# Design review: a minibinder against cysteine-rich DPF motif domain-containing protein 1

Target sequence: MADDKQHDRRVFSCTTCDFTVDYHYKGRKPPFANCILLHEECYVLKDPFSTSGGFVTVGGLCSMCNRDVCLSNGCSLFYTQRFCTNCSVKHIQEFPHELQQEIMHKLKS

Starting binder: NNFFQIEPMEAENPNEIGFAVTLVKDGQLHGLTAFYHMKKDKLRISEFSSKPLEKKYEKQLRRELAPAIKREKLQ

All structures and shifts in binding described here are computed predictions, unconfirmed by measurement.

## 1. L29V/P67N

Binder Leu29, on the third strand, rests against target Val56, while Pro67 in the helix grazes target Glu102. The L29V/P67N mutant is predicted to bind less avidly than the parent sequence (the best design so far), which stays in place. Val29 still meets Val56, Asn67 has no lasting contact, and binder Gln28 and His30 reach target Phe49. These contacts do not explain the decline.

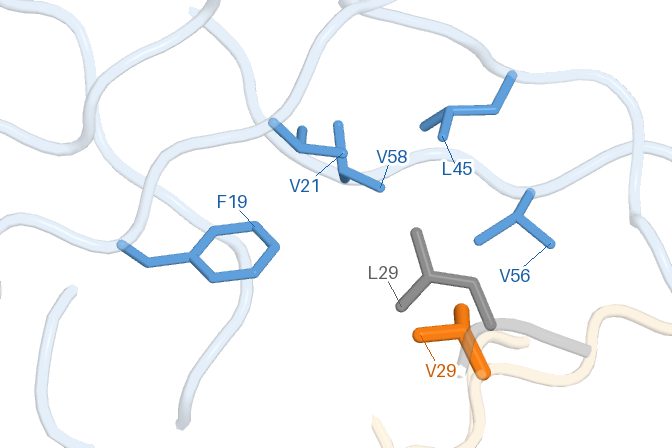
L29V, with the old side chain gray and the new one orange, near target Phe19, Val56 and Val58 in blue. Dashes in these pictures mark polar contacts in a single prediction; a bond that most other predictions lack is treated as absent in the text.

## 2. E72D

Binder Glu72, in the helix, only brushes target His39 and Phe78. With E72D in place, the binder appears to roughly match the parent sequence in predicted binding, and the change is not kept. Asp72 makes no stable contact, and binder Gln75 leaves target Tyr79, suggesting that these peripheral contacts matter little.

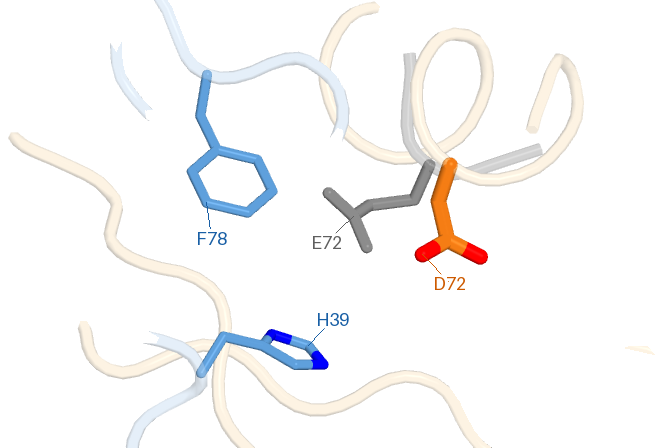
E72D beside target His39 and Phe78.

## 3. T22F

Binder Thr22, on the second strand, lies against target Val56 and hydrogen-bonds to the backbone of target Thr57. Predicted binding, given T22F, drops sharply, so Thr22 stays. No reliable bound arrangement emerges. Phenylalanine lacks the hydroxyl, and its rigid ring is probably too bulky so close to the target backbone.

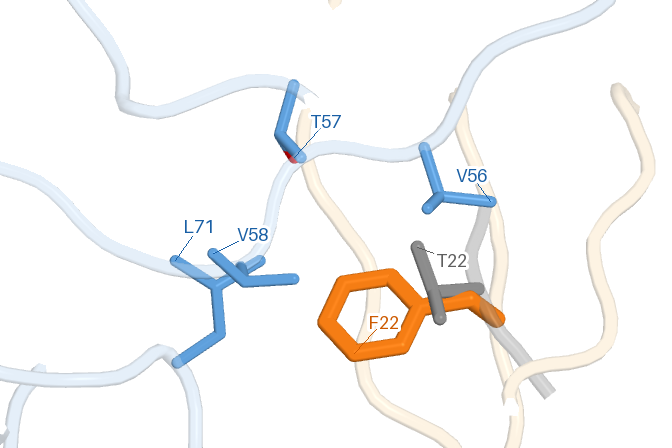
T22F beside target Val56, Thr57, Val58 and Leu71.

## 4. M9F/T22S

Binder Met9, on the first strand, contacts target Ile36 and Leu38, while Thr22 meets target Val56 and Thr57. The M9F/T22S mutant is expected to bind far less avidly than the parent sequence and is discarded. The complex cannot be modelled with confidence. A ring may fit poorly where flexible methionine sat, or serine may miss threonine's methyl group; the pair leaves this unresolved.

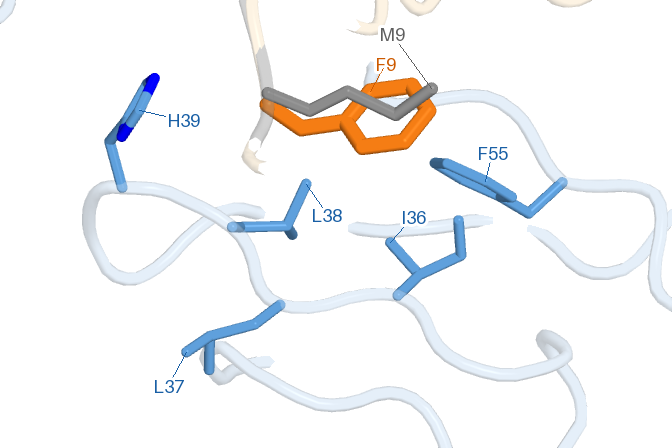
M9F near target Ile36, Leu38 and Phe55.

## 5. P8I/T22Q

Binder Pro8, on the first strand, nestles against target His39 and Phe78, and Thr22 bonds to the target backbone at Thr57. With P8I/T22Q in place, the binder is predicted to fall far short of the parent sequence, and neither change is kept. There is no dependable structure to inspect. Both replacements are larger, so crowding at either site is plausible.

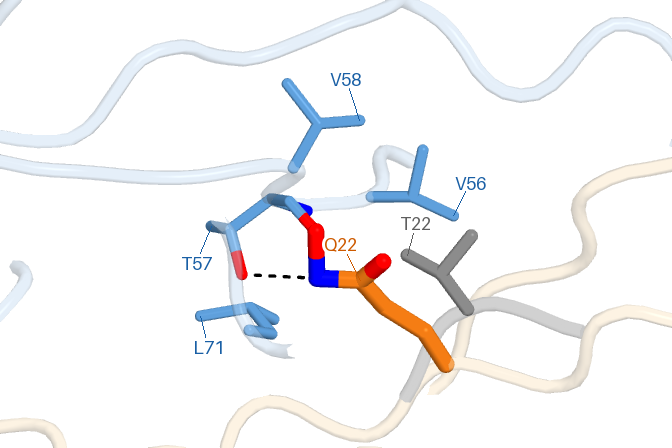
T22Q beside target Val56, Thr57 and Val58.

## 6. T33W/Q75V

Binder Thr33, on the third strand, touches target Phe55, and the terminal Gln75 lies against target Tyr79 and Thr80. Computed binding, given T33W/Q75V, drops, and the parent sequence stands. Trp33 retains Phe55 and adds target Ile36, while Val75 keeps both neighbours. The contacts offer no clear cause, but they show that extra hydrophobic contact need not improve a prediction.

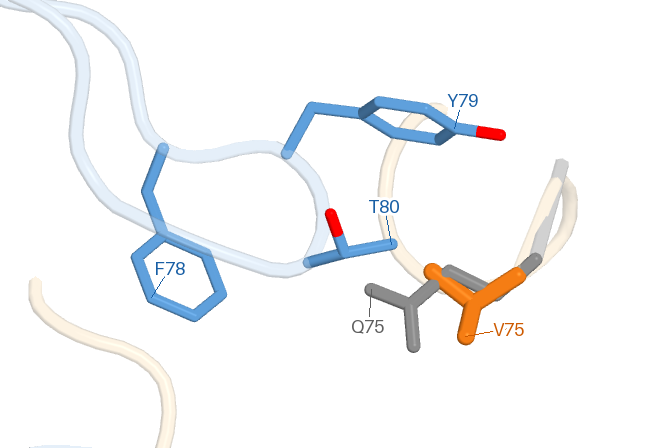
Q75V beside target Phe78, Tyr79 and Thr80.

## 7. R71D

From the helix, binder Arg71 lies along target Leu77 and Leu99, hydrogen-bonds to the backbone of target Phe78 and forms a salt bridge with target Glu102. The R71D mutant is predicted to bind less avidly than the parent sequence, so arginine stays. Asp71 only skims target Phe78, Tyr79 and Leu99. It is probably too short to replace arginine's packing, and its negative charge cannot pair with Glu102.

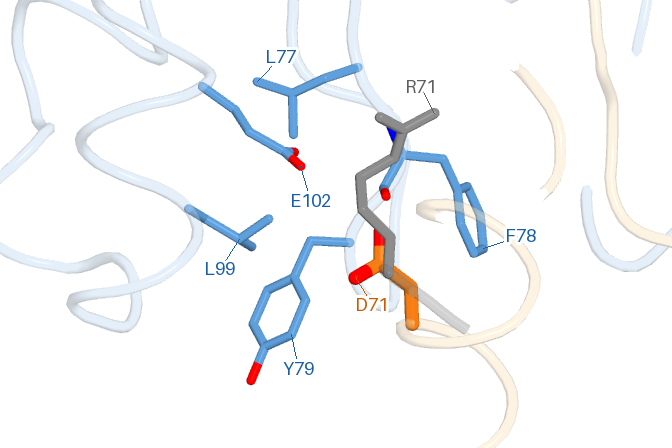
R71D among target Leu77, Phe78, Leu99 and Glu102.

## 8. F48Y

Binder Phe48, in a loop, covers target Gly53, Gly54 and Phe55. With F48Y in place, the binder is expected to perform about as well as the parent sequence, which is retained. Tyr48 keeps Gly54 and makes a backbone hydrogen bond to target Ser50. The new bond may offset the reduced packing.

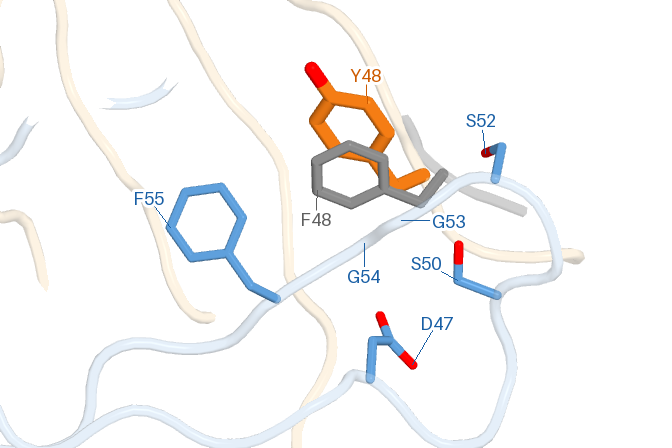
F48Y near target Ser50, Gly53, Gly54 and Phe55.

## 9. T33W/R71K

Binder Thr33 contacts target Phe55, while Arg71 spans target Leu77, Phe78, Leu99 and Glu102. Predicted binding, given T33W/R71K, falls steeply, and the pair is dropped. The binder finds no convincing placement. Lysine preserves the charge but lacks arginine's broad hydrogen-bonding group, which may matter. However, T33W also appears in step 6 and could contribute to both losses.

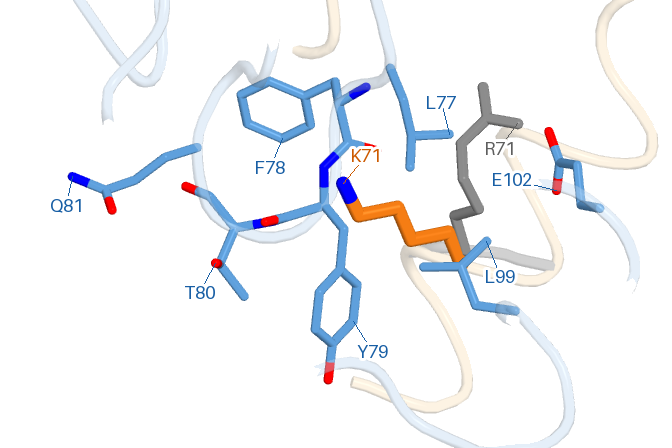
R71K laid onto the earlier design's pose, near target Leu77, Phe78, Leu99 and Glu102.

## 10. M9H

Binder Met9 sits against the hydrophobic target residues Ile36 and Leu38. The M9H mutant is predicted to bind far less avidly than the parent sequence and is set aside. No trustworthy complex results. This single change shows that position 9 is sensitive in its own right: the patch probably prefers a flexible, nonpolar chain to a polar ring.

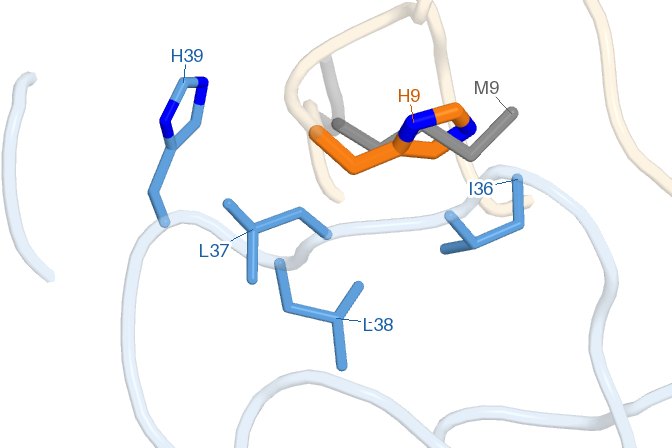
M9H beside target Ile36, Leu37, Leu38 and His39.

## 11. E10M/T22Q

Binder Glu10, in the loop after the first strand, touches target Leu37 and His39, pairing backbones with the former and hydrogen-bonding to the latter. Binder Thr22 meets target Val56 and Thr57. With E10M/T22Q in place, the binder is predicted to underperform the parent sequence, so neither change carries forward.

Met10 keeps the packing and backbone pairing but loses the His39 bond. Gln22 contacts Val56 and bonds to Thr57, so a longer, flexible residue can be accommodated there. Either change could account for the loss.

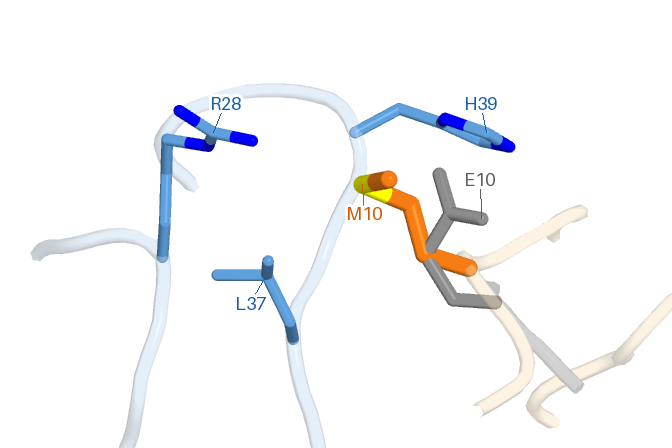
E10M near target Arg28, Leu37 and His39.

## 12. M9E/L29F

Binder Met9 contacts target Ile36 and Leu38, and Leu29 contacts target Val56. Modelled binding, given M9E/L29F, drops heavily, leaving the parent sequence unchanged. The bound geometry is too uncertain to read. A charge against the hydrophobic patch is a likely liability, consistent with step 10, although the larger Phe29 may also interfere.

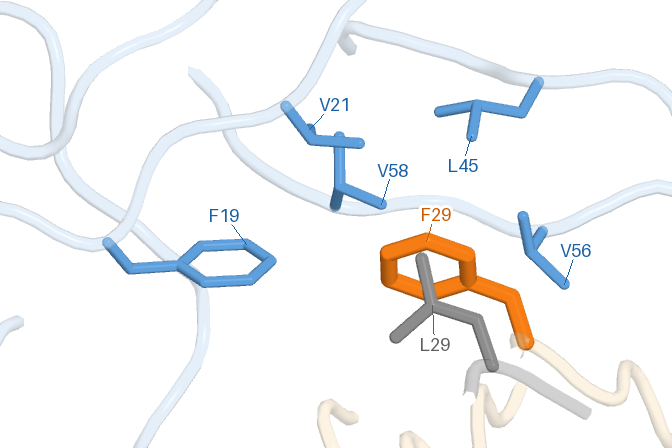
L29F among target Phe19, Val21, Leu45, Val56 and Val58.

## 13. E10P

Binder Glu10 touches and hydrogen-bonds to both target Leu37 and His39. The E10P mutant is expected to bind more avidly than the parent sequence and takes its place. Pro10 gives up both bonds but lies against target Leu37, Leu38 and His39, while binder Leu74 gains a backbone hydrogen bond to target Tyr79. Proline may help by stiffening the loop, widening the packing or removing a negative charge.

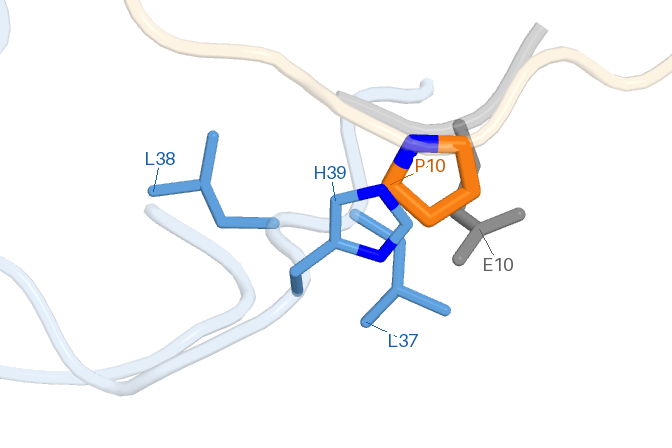
E10P beside target Leu37, Leu38 and His39.

## 14. E7L/G31K

Binder Glu7, on the first strand, touches target Cys42 and forms a salt bridge with target Arg82, but also sits near the like charge of target Glu40. Binder Gly31, on the third strand, grazes target Asp47, Phe55 and Val56. With E7L/G31K in place, the binder is predicted to lag far behind the parent sequence, and both changes are rejected.

No credible binding mode emerges. Leucine cannot hydrogen-bond to Arg82 through its side chain, and lysine may not fit where glycine did; either could be responsible.

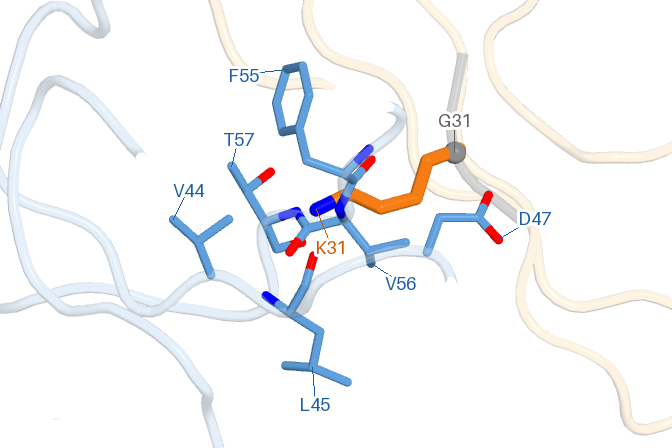
G31K laid onto the earlier design's pose, near target Asp47, Phe55 and Val56.

## 15. E7Q/P10E

Binder Glu7 lies near target Glu40, Cys42 and Arg82, and Pro10 rests on target Leu37, Leu38 and His39. Predicted binding, given E7Q/P10E, rises greatly, and this variant becomes the parent sequence.

Gln7 contacts Leu38 and Cys42 and hydrogen-bonds to Arg82, while Glu10 recovers its original bonds. Binder Phe3 reaches target Phe19 and Ser72, and binder Gln5 bonds to the backbone of target Val58, although binder Thr33 leaves target Phe55.

Because P10E undoes step 13, the variant differs from the starting binder only by E7Q, which therefore accounts for the gain over the start. Neutral glutamine probably relieves repulsion from Glu40 while still giving Arg82 a polar partner.

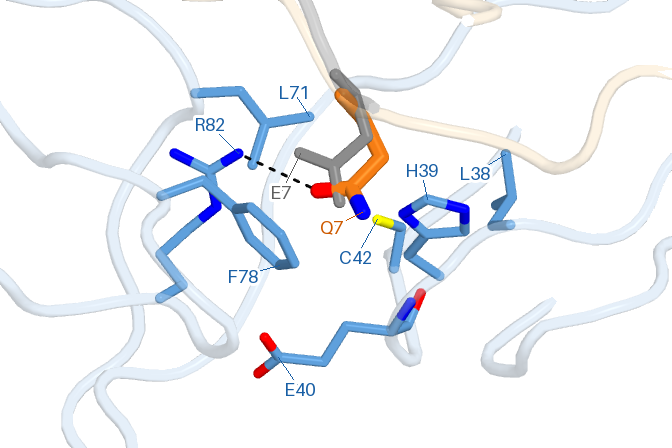
E7Q among target Leu38, Glu40, Cys42 and Arg82.

## 16. Q5I/E64Q

Binder Gln5, on the first strand, hydrogen-bonds to the backbone of target Thr57, Val58 and Leu71 and lies against the last two. Binder Glu64, in the helix, just reaches target Asn73. The Q5I/E64Q mutant is predicted to bind far less avidly than the parent sequence and is not kept.

Ile5 retains only packing against Leu71, and Gln64 has no persistent contact. Binder Phe3 loses target Phe19 and Ser72, and binder Ile6 loses its backbone pairing with Leu71. Position 5 is the likelier cause, though it is not isolated.

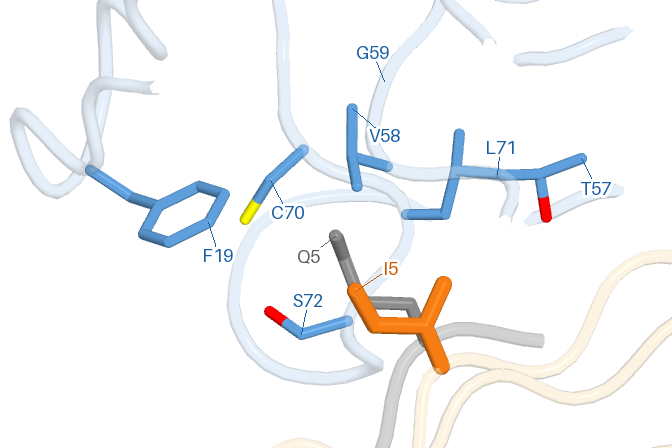
Q5I near target Thr57, Val58, Leu71 and Ser72.

## 17. Q5M/L32G

Binder Gln5 bonds to the target backbone at Thr57, Val58 and Leu71, whereas binder Leu32, on the third strand, has no regular target contact. With Q5M/L32G in place, the binder is predicted to outbind the parent sequence, and both changes carry forward.

Met5 lies across target Val58, Leu71 and Ser72, and Gly32 brushes target Phe55. Binder Gln28 and His30 reach target Phe49, and binder Gly31 gains a backbone hydrogen bond to target Asp47.

As in step 16, the Gln5 bonds and the Ile6 backbone pairing disappear, so their loss alone is unlikely to explain that result. Unbranched methionine may fill the site better than isoleucine, which branches next to the backbone. Gly32 may also let the third strand settle differently, and neither change can be credited alone.

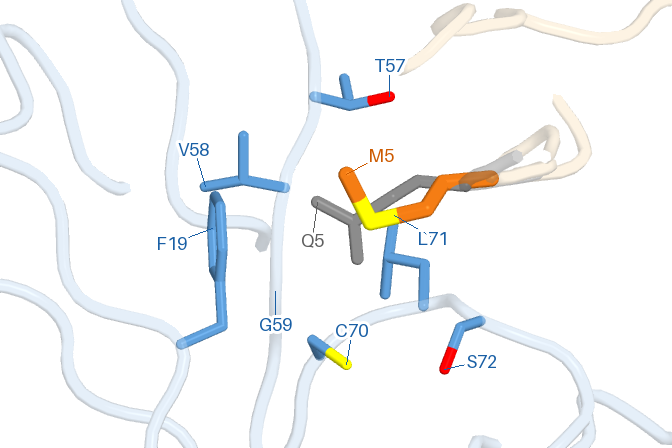
Q5M near target Thr57, Val58, Leu71 and Ser72.

## 18. F4L/I6M

On the binder's first strand, Phe4 lightly touches target Ser72, and the Ile6 backbone hydrogen-bonds to target Arg82. Computed binding, given F4L/I6M, stays about level, and the parent sequence is retained. Leu4 and Met6 make the same contacts, probably because neither depends much on the side chain. Elsewhere, binder Thr22 gains a hydrogen bond to target Thr57, and binder Ser50 loses one to target Ser50.

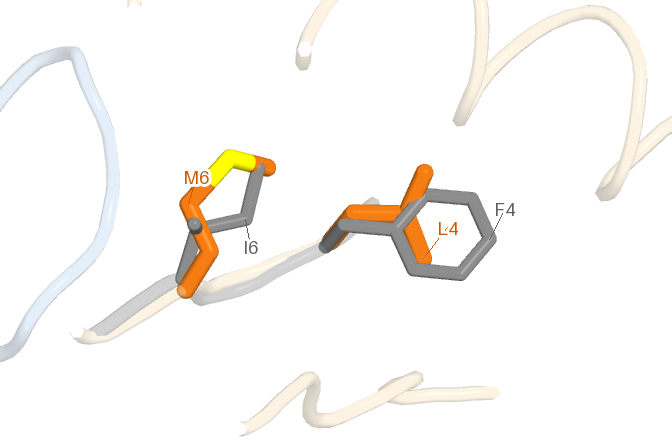
I6M and F4L, with no target residue close enough to be drawn.

## What this target wants from a binder

The best design comes from step 17. It carries Q5M/E7Q/L32G relative to the start and is predicted to bind far better, with a confidently modelled interface.

Final binder: NNFFMIQPMEAENPNEIGFAVTLVKDGQLHGGTAFYHMKKDKLRISEFSSKPLEKKYEKQLRRELAPAIKREKLQ

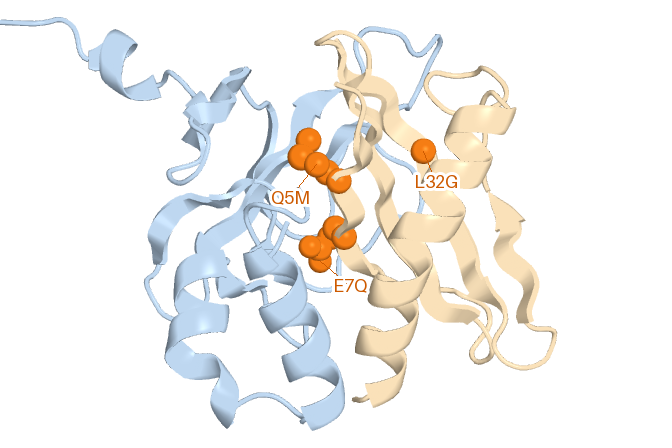
The final complex, with the target pale blue, the binder pale orange and side chains that differ from the start shown as orange spheres.

The predictions favor an interface built around the binder's first strand. The clearest preference is glutamine at position 7, neutral beside target Glu40 yet able to bond to target Arg82. Position 9 suits a flexible, nonpolar methionine against target Ile36 and Leu38. Methionine also suits position 5, over target Val58 and Leu71, at least alongside Gly32. Binder Pro8 stays against target His39 and Phe78. Position 10 accepts glutamate or proline; proline does better with Glu7 but is untested with Gln7.

Beyond that strand, the predictions favor a small, hydrogen-bonding threonine at position 22, facing target Val56 and Thr57, and a long, positive arginine at position 71, reaching target Phe78 and Glu102. Binder positions 4, 6, 48 and 72 tolerate the conservative changes tried.

The predictions argue against a polar ring at position 9, an aromatic at 22 and an acid at 7 or 71. Isoleucine at 5, phenylalanine or glutamate at 9, lysine at 31 and tryptophan at 33 also warrant caution, though each appears only in paired changes.